# Reading a nanobody interface built around an exposed tryptophan

A tryptophan on an exposed loop is the most distinctive feature of this site: a broad, flat, greasy side chain that a binder can cover from several directions. It belongs to a DUF1905 domain-containing protein from *Nocardioides baekrokdamisoli*. The binder is a nanobody, a single antibody domain that usually reaches its target through three loops, CDR1, CDR2 and CDR3. Everything below is computed: models generated the complexes and a scoring step predicted the binding effects, so nothing here was measured.

Target sequence: MAPVEWTVCGVVVEWRGPSPYFFLPMSVEDSAELKIEAAGLEYWGQVAVLVELGGATIETALFPQGDRYMVPLRAAVRRAEGLEVGMELTATVRIRYDR

Starting nanobody: QVQLVESGGGLVQAGGSLRLSCAASGNLSGLLVIGWYRQTPGSQRELVATIYPIIPDDAGNTNYVDSVKGRFTISGDNAKNTVYLQMSSLKPEDTAVYYCNLKKYIGGSGDYYDYWGQGTQVTVSS

Structure prediction before any mutation:
Amino acid sequence: MAPVEWTVCGVVVEWRGPSPYFFLPMSVEDSAELKIEAAGLEYWGQVAVLVELGGATIETALFPQGDRYMVPLRAAVRRAEGLEVGMELTATVRIRYDR
Amino acid sequence: QVQLVESGGGLVQAGGSLRLSCAASGNLSGLLVIGWYRQTPGSQRELVATIYPIIPDDAGNTNYVDSVKGRFTISGDNAKNTVYLQMSSLKPEDTAVYYCNLKKYIGGSGDYYDYWGQGTQVTVSS
Repeated sequence: MAPVEWTVCGVVVEWRGPSPYFFLPMSVEDSAELKIEAAGLEYWGQVAVLVELGGATIETALFPQGDRYMVPLRAAVRRAEGLEVGMELTATVRIRYDR
Repeated sequence: QVQLVESGGGLVQAGGSLRLSCAASGNLSGLLVIGWYRQTPGSQRELVATIYPIIPDDAGNTNYVDSVKGRFTISGDNAKNTVYLQMSSLKPEDTAVYYCNLKKYIGGSGDYYDYWGQGTQVTVSS
């Protein structure tokens, strides 16, 4: 059985904490599905994932915002992939069960 | 809607070590900044250390006030939703009530909710 994965298509947004962070939002529907699959694996509300983006594979975690999980686009990834707020982006997300 | 429970305070001799714990529960949906502050009577609370963000493949950014650098370490145990402050080489000047703080950023605007624990006393005797 192939691992469960989600294709995330969306628009890069800013989520300001103590500094600005960029995110790719998952849909409410995909987020609800992922939450079920990640039961017992959450820490600080987050889920450890592998993200495939622009040919790169990135180890990171999903951050919950309301009914959505948010895929972080950290500064190094942003620079390497030339990402800006408002860009359309497609990524593939898979849960990391080894965490 | 977030609860913070501190533990680990007590009396310790100068040069000694102590580990504070802060266990978080409740609605942790958001971008979280966790930290330790301390306060002596008649003074404002002083930042000691922060950690942000907490994710599996990133240790996060840690900050320390200069007076504790090299002696205190902030860290997390993700399985327990717990942050620690490891205090080593303790000095009488470190005597204070230590408070856990969690800032929860829930929107895109930089607005946040501020949550505080009840505090735990650390007393360092000479």

Residues are numbered sequentially along each chain, not by an antibody scheme.

The tryptophan is the target's W44. In the starting model, the binder covers it with L28, L32 and I34 from CDR1, I54 from CDR2, and framework residues including N78 and N81. CDR2 also reaches an arginine, R74, through the acid D58. CDR3 runs beside the target strand holding W15 and R16, where Y105 and G107 form backbone hydrogen bonds to W15. The starting nanobody is the first reference. Each design changes two or three residues of the current reference, and replaces it only if predicted to bind better.

## 1. G107E + G108F + G110S

Grafting G107E + G108F + G110S onto the reference is predicted to loosen its grip on the target by a wide margin. All three sit in CDR3. G107 held a backbone hydrogen bond to W15, while G108 and G110 only grazed the strand around R16. With the substitutions, the model no longer settles on a trustworthy bound arrangement, so the new contacts can't be read. Perhaps side chains at three neighboring glycine positions cost the loop flexibility it needs. The starting nanobody remains the reference.

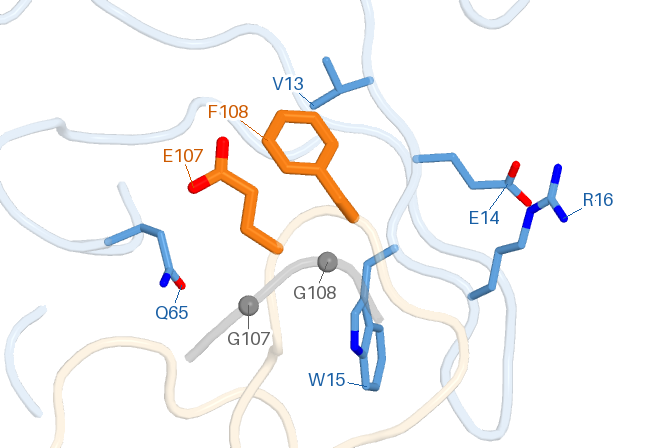
G107E and G108F beside target residues W15, R16 and Q65, with the old side chains in gray, the new ones in orange and the target's residues in blue. Only one of the repeated predictions is pictured each time, with dashes for its possible hydrogen bonds; the text follows the consensus of the predictions, so the two can differ.

## 2. L28F + I55P + G108L

Applied to this binder, L28F + I55P + G108L is predicted to be strongly beneficial for binding the target. In CDR3, L108 now rests on W15 and forms a backbone hydrogen bond with R16, where glycine made only passing contact. In CDR2, P55 gives up I55's packing against F63 but gains a backbone hydrogen bond to R74. F28, in CDR1, still covers W44, as leucine did. Nearby, Y52 picks up a hydrogen bond to Y21. A likely contributor is the greasy surface L108 offers to W15, though the three substitutions can't be separated. This design becomes the reference.

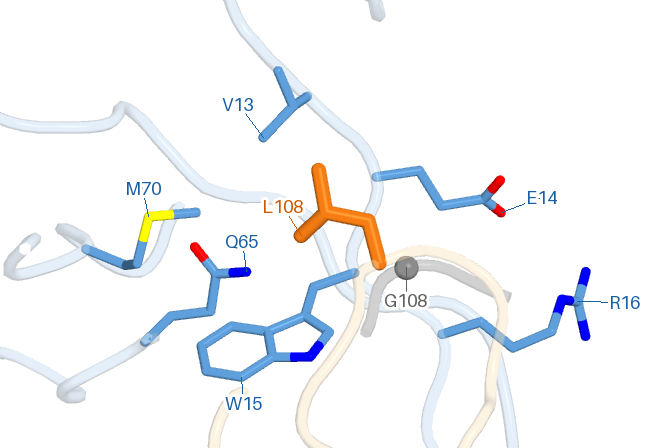
G108L beside target residues W15, R16 and M70.

## 3. P56V + D58E

The binder bearing P56V + D58E is predicted to stick to the target worse than the reference. Both positions are in CDR2. P56 packed against Y21 and F63; V56 keeps no lasting contact. D58 paired its negative charge with R74 and hydrogen-bonded to the backbone of A76. E58 keeps the salt bridge, the attraction between opposite charges, but not the bond to A76. Glutamate's extra length may be what costs that second contact. The reference stays as it was.

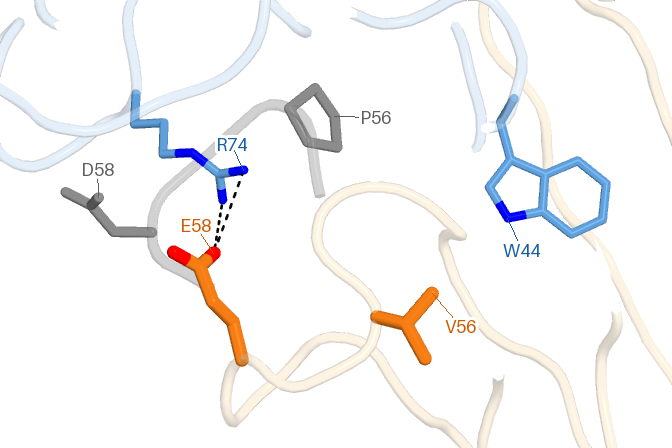
P56V and D58E near target residues W44 and R74, with the old binder laid onto the new pose.

## 4. P55I + L102Y + Y105R

If P55I + L102Y + Y105R is tested, it is expected to come out far behind the reference. I55 packs on A61 and F63 but loses proline's backbone hydrogen bond to R74. In CDR3, Y102 has no steady contact, where L102 had only brushed W44. Y105 lay against G17 and P18; R105 turns to W15 and the backbone of R16. The whole pose shifts, and Y52 loses both P18 and its hydrogen bond to Y21. One plausible cost is placing a positive charge close to positively charged R16. The reference is unchanged.

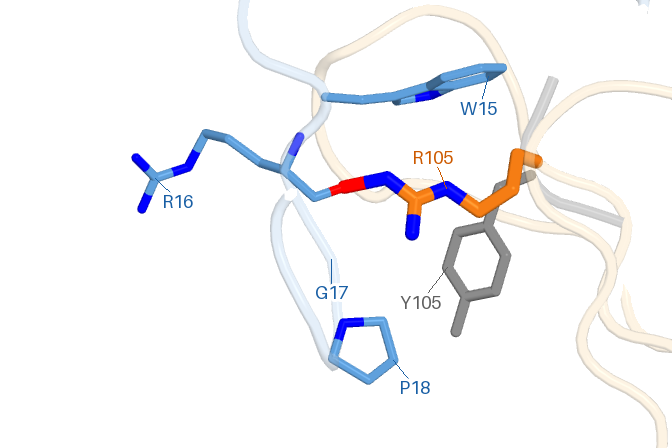
Y105R beside target residues W15, R16, G17 and P18.

## 5. L31F + P56W

Grafting L31F + P56W onto the reference is predicted to loosen its grip on the target substantially. In CDR1, F31 keeps W15 and F23 but trades Y21 for F63. In CDR2, P56 sat against Y21 and F63, whereas W56 lies on Y43 instead. Y52 loses its contacts with Y21, and P55 its backbone hydrogen bond to R74. Tryptophan may simply be too large for the space proline filled, though L31F could share the blame. The reference stays.

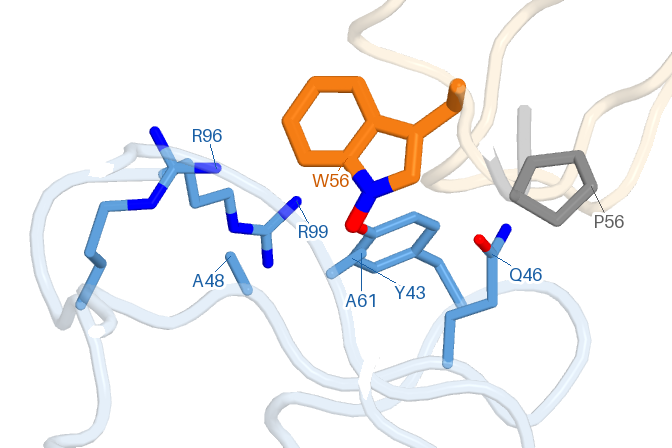
P56W near target residues Y43, A61 and R99, with the old binder laid onto the new pose.

## 6. Y105V + S109I

Applied to this binder, Y105V + S109I is predicted to be severely detrimental to binding the target. Both are in CDR3. Y105 covered G17 and P18; V105 reaches only G17. At 109, isoleucine grazes R16 much as serine did. Elsewhere, P53 leaves W44 and P55 loses its backbone hydrogen bond to R74. Valine's smaller, non-aromatic side chain probably covers too little of this surface. The reference is kept.

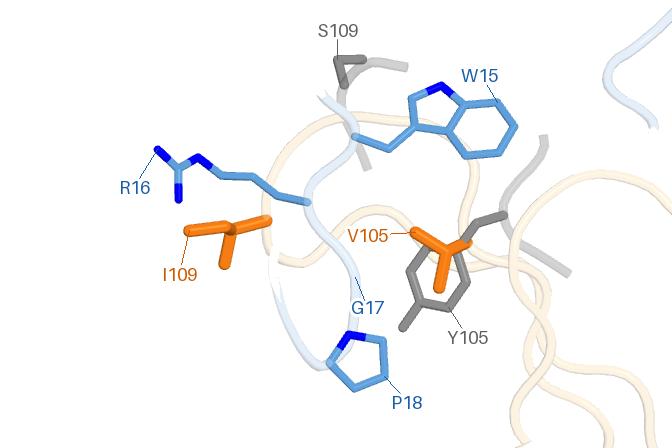
Y105V and S109I beside target residues R16, G17 and P18.

## 7. S29Q + P55Y + D58F

The binder bearing S29Q + P55Y + D58F is predicted to stick to the target worse than the reference. Q29, in CDR1, keeps serine's hydrogen bond to the backbone of G66 and adds packing on P64 and Q65. Y55, in CDR2, gains contacts with Y43, E59, T60 and A61 and a hydrogen bond to R96, while keeping the backbone bond to R74. F58, however, has no steady contact, where D58 had bridged to R74. An uncharged ring can't replace that salt bridge, which may outweigh the gains. The reference holds.

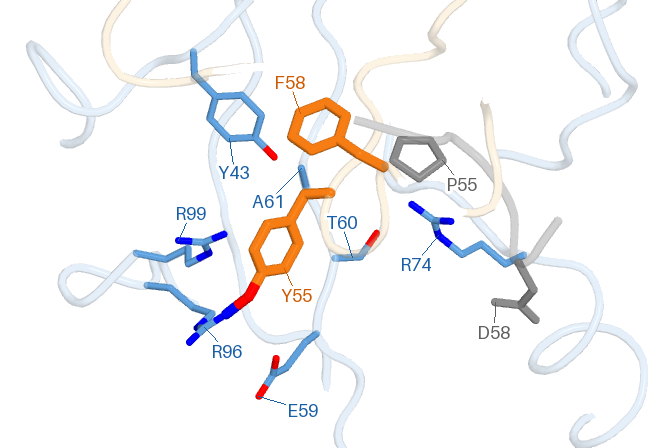
P55Y and D58F near target residues Y43, A61, R74 and R96, with the old binder laid onto the new pose.

## 8. Y52F + D57V

If Y52F + D57V is tested, it is expected to come out behind the reference. Both are in CDR2. F52 still packs on P18 and Y21 but loses tyrosine's hydrogen bond to Y21. D57 formed a salt bridge with R78 and a hydrogen bond to the backbone of A75; V57 merely grazes R74. Both substitutions strip away polar groups that were in use, a reasonable explanation for the prediction. The reference remains in place.

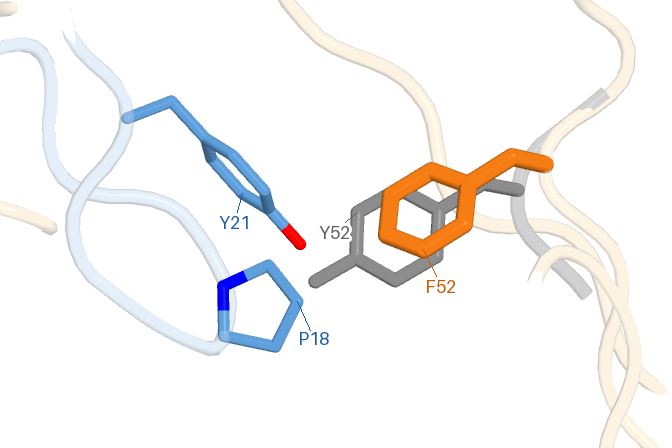
Y52F beside target residues P18 and Y21.

## 9. F28L + I54V

Grafting F28L + I54V onto the reference is predicted to improve its grip on the target. F28L restores the starting residue in CDR1, and L28 still covers W44. In CDR2, I54 touched Q46 and A61; V54 gives up A61 but meets Y43, W44, Q46 and F63. S29 and L31 also regain P64 and F63. There are losses too: backbone hydrogen bonds to R74 from D57 and with R16 from L108. The slimmer valine may fit more comfortably among these side chains. This design is the new reference.

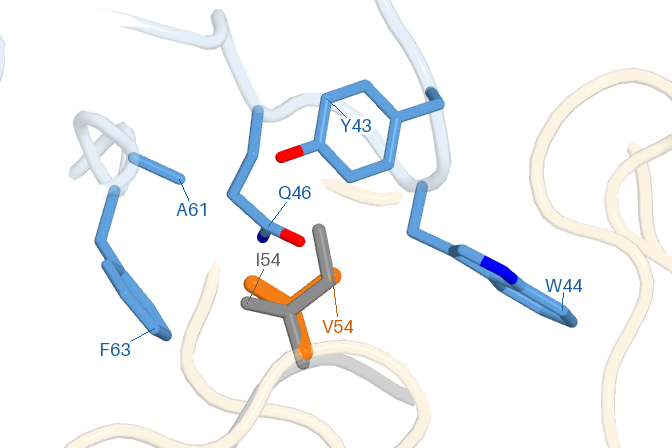
I54V among target residues Y43, W44, Q46 and F63.

## 10. L32Y + D58S

Applied to this binder, L32Y + D58S is predicted to be highly detrimental to binding the target. In CDR1, Y32 still packs on W44 and adds a hydrogen bond to its backbone. In CDR2, S58 loses everything D58 provided: packing and a salt bridge with R74, and a hydrogen bond to the backbone of A76. Serine carries no charge to pair with arginine, which could explain much of the drop. The reference is unchanged.

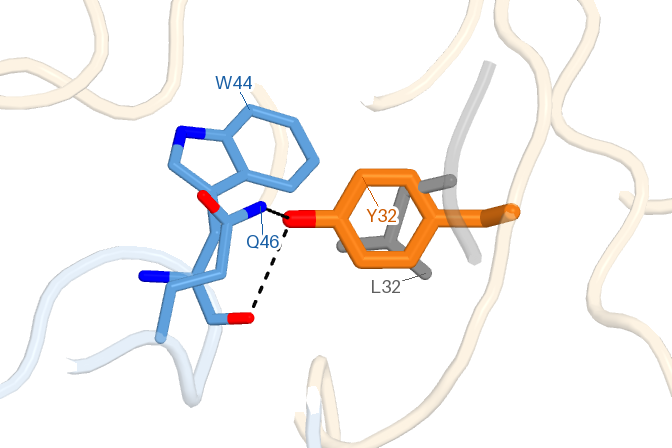
L32Y beside target residues W44 and Q46.

## 11. G30H + G107P

The binder bearing G30H + G107P is predicted to stick to the target far worse than the reference. Each glycine formed a backbone hydrogen bond, G30 in CDR1 with P64 and G107 in CDR3 with R16. The changed binder has no reliable modeled pose to inspect. Histidine adds bulk and proline adds stiffness where the backbone itself was making contact, so either could disturb the fit. The reference stays.

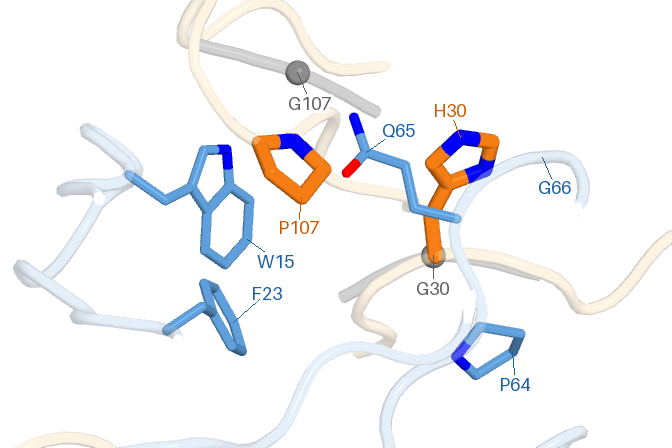
G30H and G107P near target residues W15, P64 and G66.

## 12. V54I + P55I + K103L

If V54I + P55I + K103L is tested, it is expected to come out far behind the reference. In CDR2, V54 touched Y43, W44, Q46 and F63, while P55 only skimmed F63. K103, in CDR3, had no steady contact. The model offers no dependable pose for the new side chains, and the old contacts don't explain so large a drop. The reference is retained.

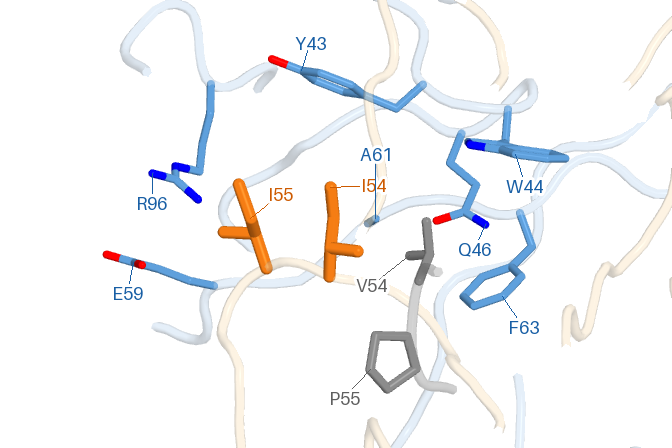
V54I and P55I near target residues Y43, W44, Q46 and F63.

## 13. G30N + I106F

Grafting G30N + I106F onto the reference is predicted to loosen its grip on the target dramatically. G30, in CDR1, bonded through its backbone with that of P64. I106, in CDR3, barely met W15 and Q65. Again the predicted complex is too uncertain to show what replaced them. Asparagine puts a side chain where glycine had none, so crowding at P64 is a possible cause. The reference does not change.

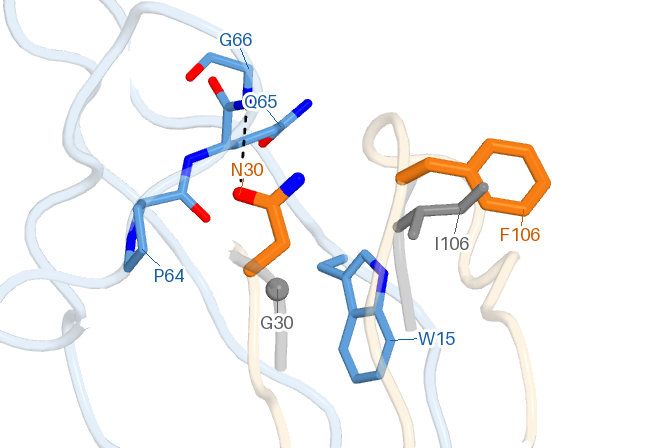
G30N and I106F near target residues W15, P64 and Q65.

## 14. L31F + Y52H + G110A

Applied to this binder, L31F + Y52H + G110A is predicted to be very detrimental to binding the target. F31, in CDR1, swaps Y21 for F23 while keeping W15 and F63. In CDR2, H52 just grazes P18 and Y21, where Y52 packed on both and hydrogen-bonded to Y21. A110, in CDR3, skims R16 as glycine did. Histidine's smaller ring may not fill tyrosine's place. The reference carries on.

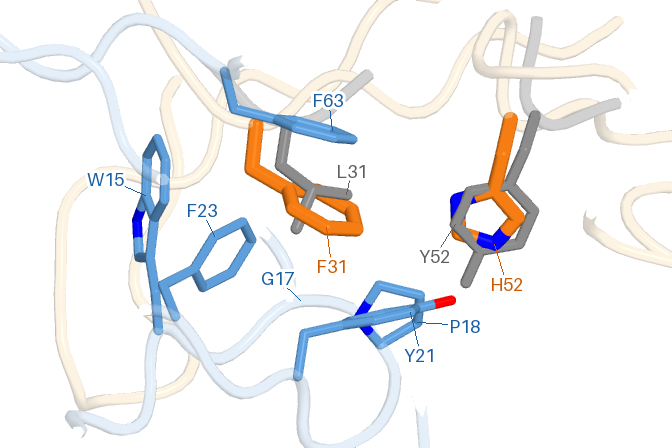
L31F and Y52H beside target residues W15, P18, Y21 and F23.

## 15. L28V + P53F + G107W

The binder bearing L28V + P53F + G107W is predicted to stick to the target far worse than the reference. V28 still covers W44. In CDR2, F53 keeps W44 and adds Y43 and a backbone hydrogen bond to Q46. In CDR3, W107 spreads over V13, W15, F23, Q65 and M70. Yet G107's backbone bond with R16 disappears, as does G30's with P64. Tryptophan's bulk may displace the neighboring loops, making the new contacts costly. The reference stands.

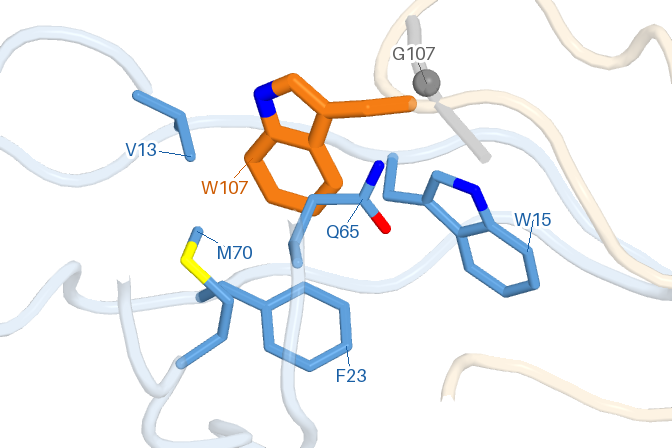
G107W among target residues V13, W15, F23, Q65 and M70.

## 16. V54N + D57Y + Y105E

If V54N + D57Y + Y105E is tested, it is expected to come out far behind the reference. V54 sat among Y43, W44, Q46 and F63, D57 bridged to R78, and Y105 covered G17 and P18. No convincing pose emerges for their replacements. Losing D57's negative charge opposite R78 is one plausible cost, but three contact positions change together. The reference is kept.

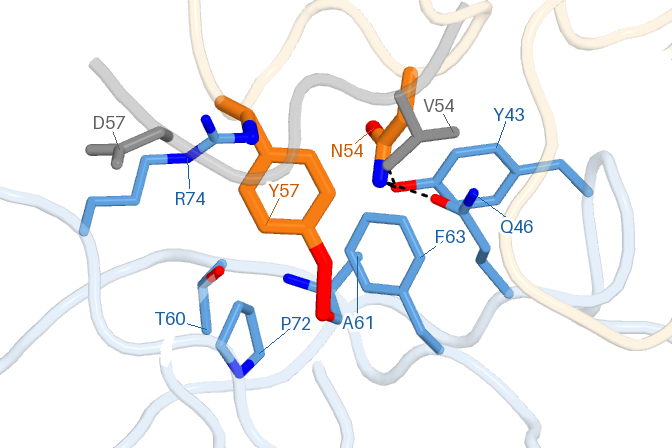
V54N and D57Y near target residues Y43, Q46, F63 and R74.

## 17. L32M + L108Q + S109A

Grafting L32M + L108Q + S109A onto the reference is predicted to loosen its grip on the target greatly. M32 still covers W44 from CDR1. In CDR3, Q108 lightly touches V13, E14, W15 and R16, much as L108 touched the last three, and A109 grazes R16 as serine did. These contacts hardly change, so they don't account for the size of the drop. The reference remains.

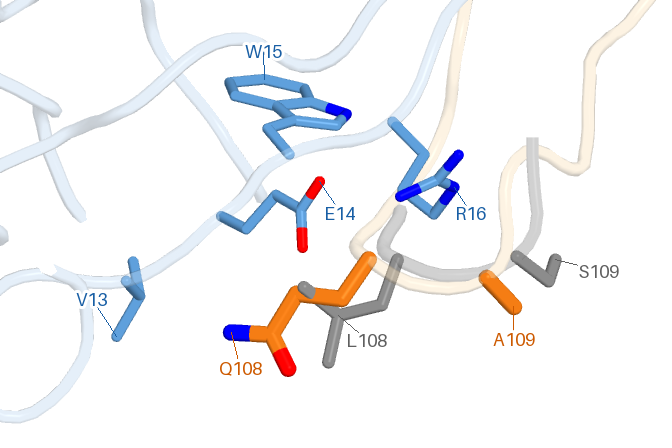
L108Q and S109A beside target residues E14, W15 and R16.

## The final design

The best design is therefore the one from the ninth round. It differs from the starting nanobody by I54V + I55P + G108L, and is predicted to bind far better.

Final sequence: QVQLVESGGGLVQAGGSLRLSCAASGNLSGLLVIGWYRQTPGSQRELVATIYPVPPDDAGNTNYVDSVKGRFTISGDNAKNTVYLQMSSLKPEDTAVYYCNLKKYIGLSGDYYDYWGQGTQVTVSS

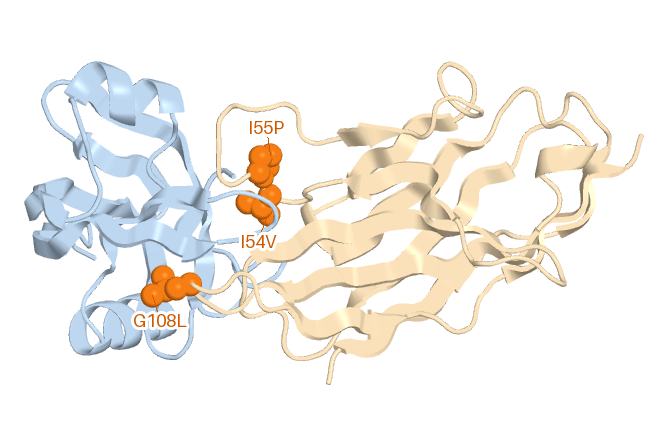
The whole final complex, with the target in pale blue, the binder in pale orange and the side chains that differ from the start as orange spheres.

## What this target wants from a binder

The predictions favor covering W44 from several sides. L28, L32, I34, P53 and V54 do this with mostly greasy side chains, helped by N78 and N81 from the framework. Contact with W44 is not enough, though: designs with Y32, M32 or F53 kept it and still fell far behind, always alongside other changes.

Near R74 and R78, they favor acids at 57 and 58. Every design that replaced either one ranked lower, even with glutamate at 58, which kept the salt bridge. Aspartate looks like the safer choice at both.

Around P18 and Y21, they favor tyrosine at 52, with its ring and its hydrogen bond, and tyrosine at 105. Arginine, valine and glutamate at 105 all appeared in designs that fell far behind. Compact proline at 56 also looks preferable to valine or tryptophan.

Glycine seems best kept at 30 and 107, where the backbone makes the contact; every design with a side chain added at either position did much worse. Position 108 differs, since leucine arrived there with a large predicted gain.

Every design changed at least two residues, so these are patterns rather than isolated effects. The advice is to keep the acids, tyrosines and contact glycines, and to be wary of added bulk, even when it brings more contacts.